Scientist: What is the target?

Colleague: It is an IPExxxVDY family protein from Fulvivirga, possibly a single domain of it. The site combines helix faces, strands and loops, with hydrophobic side chains lying beside charged ones.

Scientist: The binder is a nanobody, numbered sequentially along its chain.

The target sequence is: MKKTRLIIDHEYEFDLLGVIASVKSYKLAWAINKKLDIRLVKQEDFILEMRNNGKANFINYLFDPETSYFHLFKNKSIEGENTHLVPELNHFDYIVKIDRHSQSFAKEEILKELKEVPWIEYIAAIEVEKLKSKDNFLT

The starting nanobody is: QVQLVESGGGLVQAGGSLRLSCAASGIDISRYILAWYRQDPGKQRALVARISRLGTTNYDDSVKGRFTISRDNAKNTVHLQMNSLKPEDTAVYYCNAIRLLTPEEYWGQGTQVTVSS

The predicted pose of the binder on its target:
């Protein structure tokens, strides 16, 4: 008798932006808060657990209005394994993660507004479906 | 406490113009993305025009070149200039304000626009 397991596909219901900015994370969070009229608050580190039982810690800011999450992560680890949250795009200093929901236009508007922040040297949308590391954001 | 009050609707002949206005109280519209929606009987509200906080506009294809959305943050108002009106533009029009990245959203009670042949 063959046993068949139900396979549940992962859904990547978020957008990612890559940010090049040489300022410290708290300064970037402040500038984003001012520009977007939101309240990013520093959280406990985001912990990435790797298959070799290693762990890597990342600076994590969150705006949580209870319906959609907006994260600012530092791309390079600050503790544990020396790695990046998105290793294939290690030239970005920060990663912005935006949950997808009823505001389908949100990513476009955020991108346009953040391009006006002086400390942001470069910002671009990341094609999540093409990332090898996309599963790092599912937990 | 928050109110959005539409005005400027009514009956107009095809080819004519109307200017819809939406006056906000209880919020500072400079913090919001503003929009006009329309509702046909038995259908869900559909986006007609949106204007961002930076003034970037987005229009439904059926109204491009005929309708213009604008905002006046000093007067706390948003407008829809409706030119070259057609009978198919007949609907109830609603003012909408949303705050980016949040569930905060407000609607007006609507204003009827009727375009006769």
């Amino acid at each position: 008798m063959k046993k068949t397991r139900l396979i549940i596909d992962h859904e990547y219901e978020f957008d990612l932006l890559g940010v090049i900015a040489s300022v410290k994370s708290y300064k970037l969070a402040w500038a984003i808060n001012k520009k977007l009229d939101i309240r990013l608050v520093k959280q406990e580190d985001f912990i990435l657990e790797m298959r070799n039982n290693g762990k890597a810690n990342f600076i994590n800011y969150l705006f949580d209005p209870e319906t959609s999450y907006f994260h600012l992560f530092k791309n390079k680890s600050i503790e544990g394994e020396n790695t990046h949250l998105v290793p294939e795009l290690n030239h970005f200093d920060y990663i912005v993660k935006i949950d997808r929901h009823s505001q389908s236009f949100a990513k476009e508007e955020i991108l346009k507004e953040l391009k006006e922040v002086p400390w942001i040297e470069y910002i671009a949308a990341i094609e999540v479906e093409k990332l090898k590391s996309k599963d790092n954001f599912l937990t | 406490q928050v109110q959005l009050v539409e005005s400027g609707g009514g009956l107009v002949q095809a080819g004519g113009s109307l200017r819809l206005s939406c006056a906000a109280s209880g919020i500072d519209i400079s913090r919001y993305i503003l929009a006009w929606y329309r509702q046909d009987p038995g259908k869900q509200r559909a986006l007609v025009a949106r204007i961002s906080r930076l003034g970037t506009t987005n229009y439904d294809d059926s109204v491009k070149g005929r309708f213009t959305i604008s905002r006046d943050n000093a007067k706390n108002t948003v407008h829809l200039q409706m030119n070259s009106l057609k009978p198919e533009d007949t609907a109830v029009y609603y003012c909408n304000a949303i705050r980016l990245l949040t569930p905060e959203e407000y609607w007006g009670q609507g204003t009827q626009v009727t375009v006769s042949s």

How do they meet?

Colleague: All structures and outcomes here come from computational prediction, with nothing measured. The binder's CDR3 reaches a hydrophobic patch formed by target I38, F63, F70 and I110. Binder I33, R50 and I98 gather around target F105, while binder arginines pair with target D37 and E113.

Scientist: What does S52→R do in CDR2?

Colleague: Predicted binding is much weaker, so the start remains the incumbent. Binder S52 only grazes target E109, and with arginine the model cannot settle on a binding arrangement. Although its charge complements E109, the long side chain may be hard to accommodate.

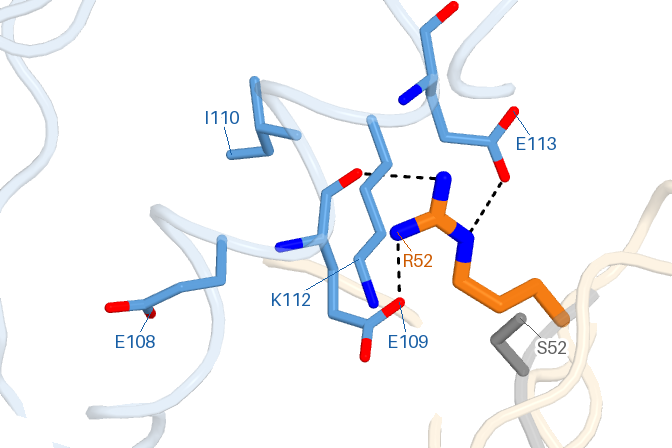
S52→R is shown near target E109, K112 and E113, with the old side chain gray, the new one orange and target residues blue. Dashes in these pictures mark polar contacts in a single prediction; a bond that most other predictions lack is treated as absent in the text.

Scientist: How about S52→N + T102→Y?

Colleague: The pair is predicted to be tolerated, with no real gain, and is not kept. Binder N52 hydrogen-bonds to target E109. In CDR3, Y102 trades threonine's contact with target P65 for I38 and hydrogen-bonds to the backbone of D37, while binder R99 loses its own bond to that backbone. The gains and losses may cancel.

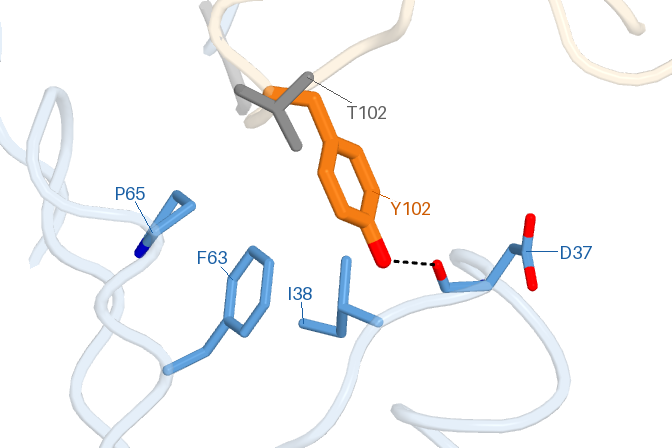
T102→Y is shown with target D37, I38, F63 and P65.

Scientist: And I98→E in CDR3?

Colleague: This variant is predicted to bind more tightly and becomes the incumbent. Glutamate lies against target F105, as isoleucine does. Further along, binder P103 gains contact with target P65, while T102 loses its hold on F63, P65 and Q103. The loop seems to settle differently, though these contacts do not clearly explain the gain.

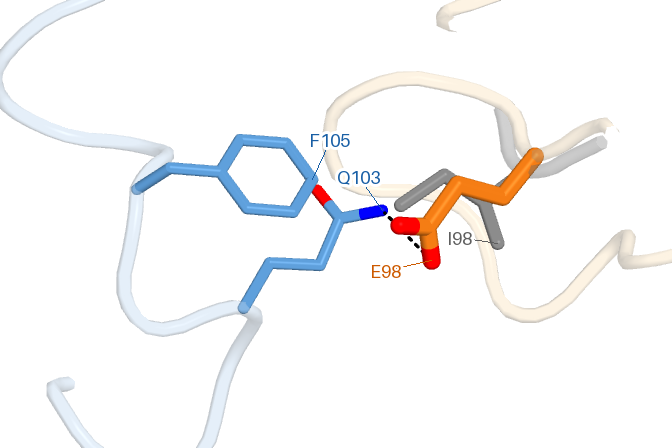
I98→E is shown beside target Q103 and F105.

Scientist: What happens with R99→K next door?

Colleague: Predicted binding is about the same, so R99 stays. Lysine preserves the salt bridge to target D37 and the main-chain hydrogen bond to Q103, but gives up arginine's bond to the D37 backbone. Positive charge may matter more here than which residue supplies it.

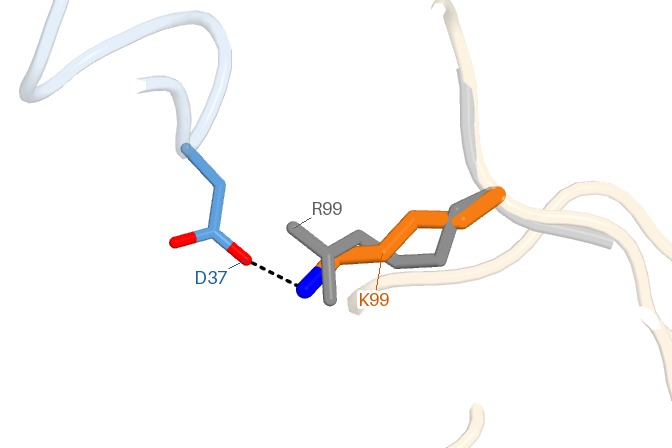
R99→K is shown with target D37.

Scientist: What about Y32→F + L101→V?

Colleague: Predicted binding is stronger, and both mutations enter the incumbent. Binder position 32, in CDR1, makes no lasting target contact with either ring. V101 retains leucine's contacts with target I38, F70 and I110 and its main-chain bond to Q103, and adds F63, which leucine does not reach in the preceding incumbent. A compact, branched side chain may suit this patch, but the credit cannot be divided between the mutations.

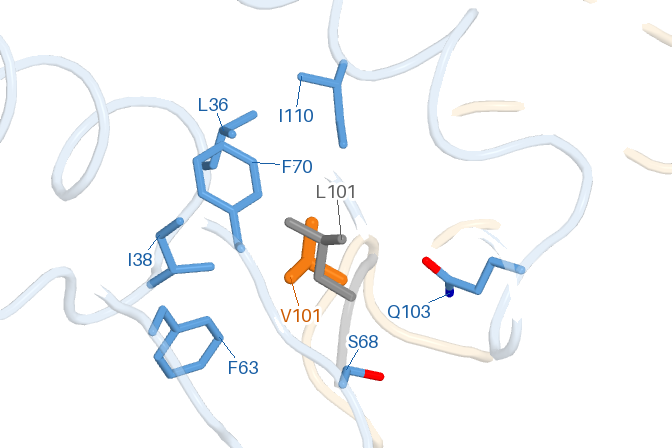
L101→V is shown among target residues including I38, F63, F70 and I110.

Scientist: How does S52→D fare?

Colleague: It is predicted to be strongly damaging and is dropped. In the current incumbent, binder S52 hydrogen-bonds to target E109. Aspartate puts a negative charge beside that glutamate, and repulsion probably outweighs the new salt bridges, from D52 to target K112 and from binder R50 to E109. Binder I33 also loses target F105, and binder E98 and R99 lose their hydrogen bonds to Q103.

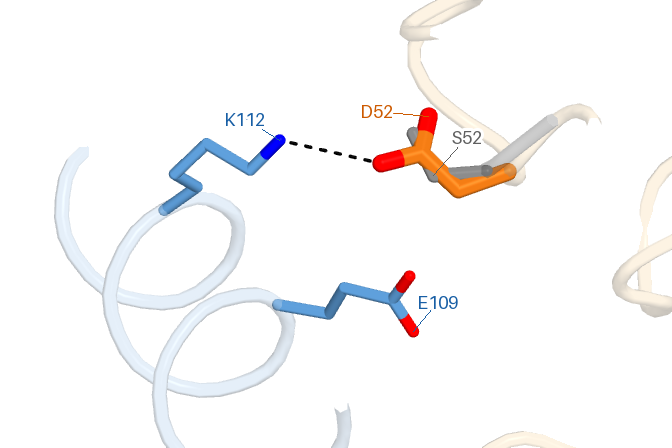
S52→D is shown with target E109 and K112.

Scientist: And S52→F?

Colleague: By the model, this variant is more likely to bind, and it becomes the incumbent. Phenylalanine gives up the hydrogen bond but rests against target F105 and E109, and binder L100 now reaches F105 too. The uncharged ring plausibly completes a nonpolar cluster around that exposed target aromatic.

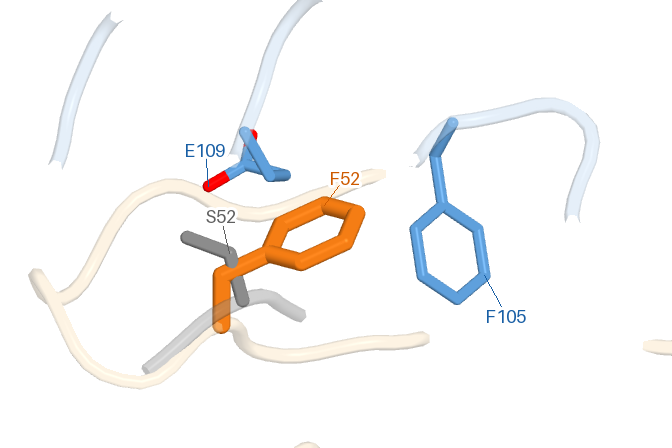
S52→F is shown with target F105 and E109.

Scientist: What comes of R53→K + L100→N?

Colleague: The variant is predicted to bind far more weakly, so neither mutation is kept. In the incumbent, binder R53 forms a salt bridge with target E113 and hydrogen-bonds to the K35 backbone, while L100 lies along the target helix from F105 to E113. The variant has no reliable docked structure. Lysine offers fewer hydrogen-bonding options and asparagine less nonpolar surface, so either could be responsible.

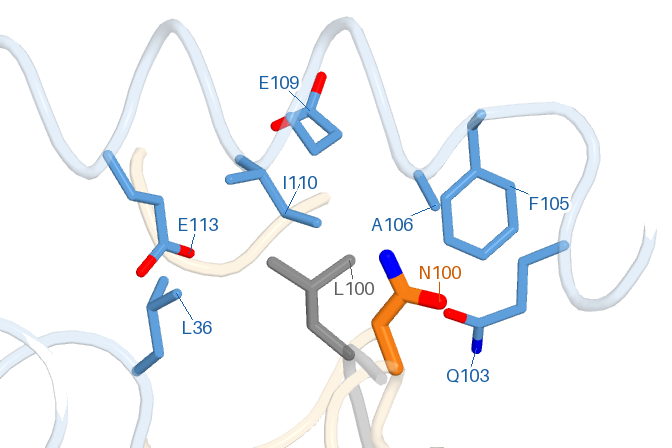
L100→N is shown near target F105, A106, E109, I110 and E113, with the variant laid onto the earlier design's pose.

Scientist: What does F52→K do?

Colleague: Predicted binding is much weaker, and F52 stays. The ring that touches target F105 and E109 is gone, and the model finds no dependable placement for the binder. With arginine and aspartate, this suggests that position 52 suits neither charge, despite the acidic residue nearby.

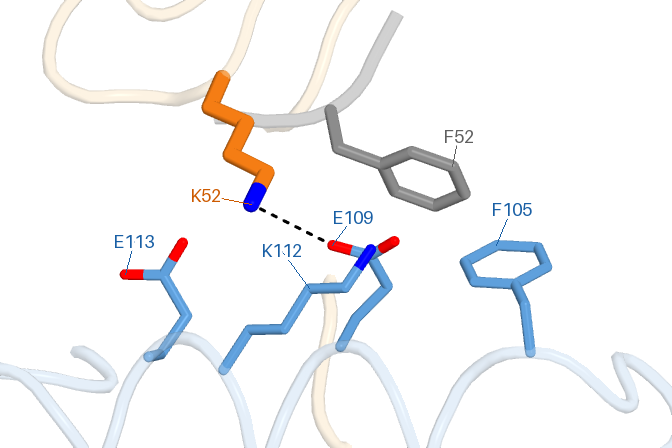
F52→K is shown with target F105, E109, K112 and E113.

Scientist: How about E98→W?

Colleague: The model makes it far less likely to bind, so the incumbent stands. Binder E98 by now hydrogen-bonds to target Q103 as well as touching F105. With tryptophan, the complex becomes uncertain. A large ring probably crowds this spot, and it cannot accept a hydrogen bond as glutamate does.

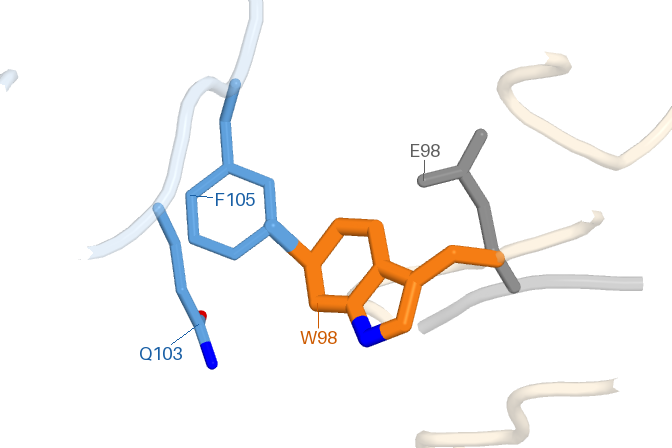
E98→W is shown beside target Q103 and F105.

Scientist: And R31→K + L100→W?

Colleague: Together they are predicted to be severely damaging, and both are discarded. Binder R31 in CDR1 normally pairs with target D37, and L100 fits against the helix around A106. No trustworthy complex emerges for the variant. Lysine keeps the charge, whereas tryptophan adds considerable bulk, so crowding is a reasonable guess, but neither mutation is tested alone.

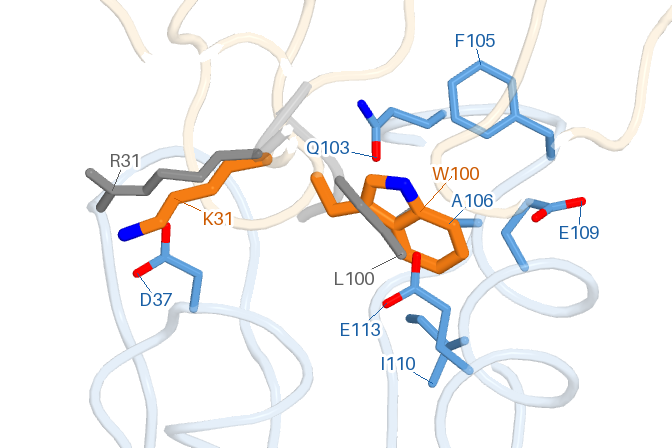
R31→K + L100→W is shown with target D37 and residues from Q103 to E113, with the variant laid onto the earlier design's pose.

Scientist: What about R53→V?

Colleague: It is predicted to bind much more weakly, and arginine stays. Valine only brushes target E109 and E113, losing both the E113 salt bridge and the hydrogen bond to the K35 backbone. A short, nonpolar side chain apparently cannot replace that link between two target helices.

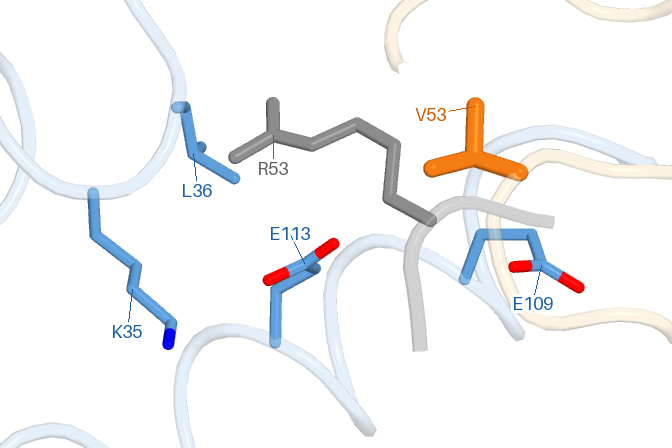
R53→V is shown with target K35, L36, E109 and E113.

Scientist: How does F52→W + E98→F turn out?

Colleague: Predicted binding is far weaker, leaving the incumbent unchanged. Binder F52 and E98 both touch target F105, and with both enlarged the model cannot place the binder with confidence. Crowding and loss of the E98 bond to target Q103 are plausible causes. Since tryptophan at 98 is already unfavorable alone, this says little about W52 itself.

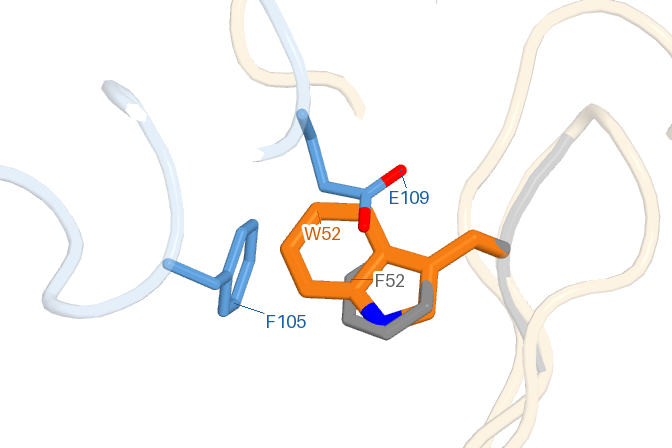
F52→W is shown near target F105 and E109, with the variant laid onto the earlier design's pose.

Scientist: And I33→Y + P103→S?

Colleague: This pair is much less likely to bind, by the model, and is set aside. In the incumbent, binder I33 in CDR1 touches target F105, and binder P103 in CDR3 rests on target P65 and T67. The variant's binding geometry is unresolved. Tyrosine could overfill the space beside F105, or serine could loosen a loop that proline stiffens.

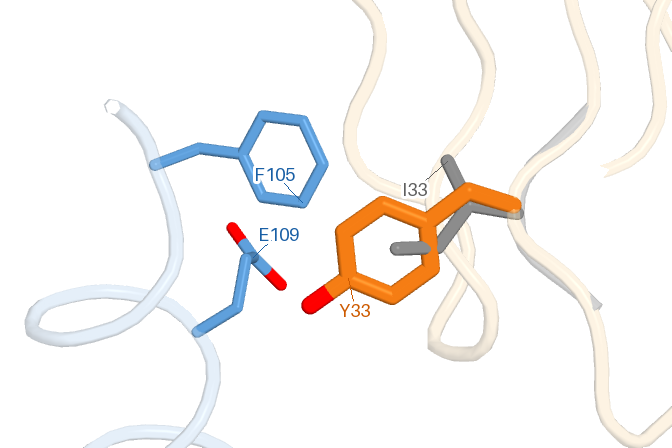
I33→Y is shown near target F105 and E109, with the variant laid onto the earlier design's pose.

Scientist: What does R53→N do?

Colleague: The mutation is predicted to be highly damaging and is not adopted. No convincing complex forms in the model. Asparagine can hydrogen-bond, but it probably lacks the reach and charge to connect the target's K35 backbone with E113 as arginine does.

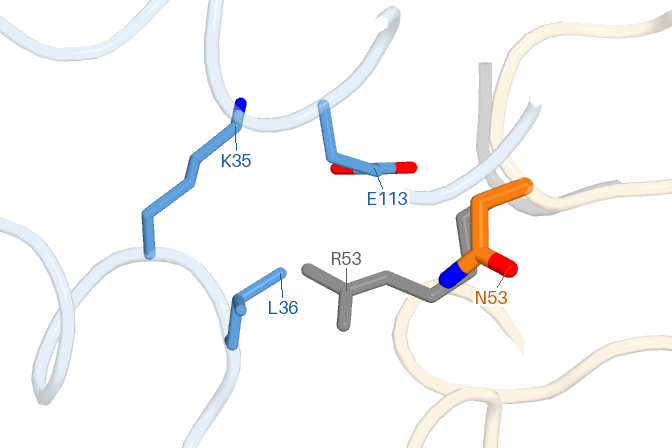
R53→N is shown with target K35, L36 and E113.

Scientist: Which design is best overall?

Colleague: The incumbent carrying Y32→F + S52→F + I98→E + L101→V. It is predicted to bind far more tightly than the start, and its modelled interface is confident.

Its sequence is: QVQLVESGGGLVQAGGSLRLSCAASGIDISRFILAWYRQDPGKQRALVARIFRLGTTNYDDSVKGRFTISRDNAKNTVHLQMNSLKPEDTAVYYCNAERLVTPEEYWGQGTQVTVSS

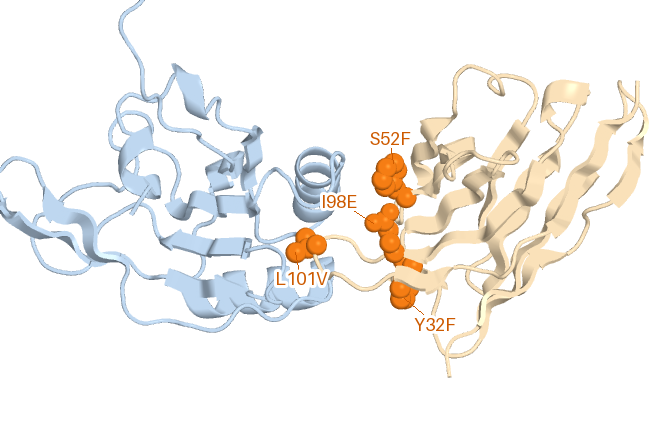
The whole final complex is shown with the target pale blue, the binder pale orange and side chains that differ from the start as orange spheres.

Scientist: So what does this target want from a binder?

Colleague: The predictions favor a close-fitting cluster around target F105, made of binder I33, R50, F52, E98 and L100. Phenylalanine does best among the residues tried at 52, and glutamate at 98, where it also hydrogen-bonds to target Q103. Binder V101 occupies the patch of target I38, F63, F70 and I110, though its benefit is seen only together with F32. At the edges, binder L54 and P103 add nonpolar contact.

The acidic residues call for well-placed positive charge: binder R53 for target E113, and R31 and R99 for target D37, with lysine tolerated at 99. The predictions argue against either charge at binder position 52, short side chains at 53 and bulky aromatics at 98. Replacing binder I33 or L100 also looks risky, although that evidence comes only from paired mutations.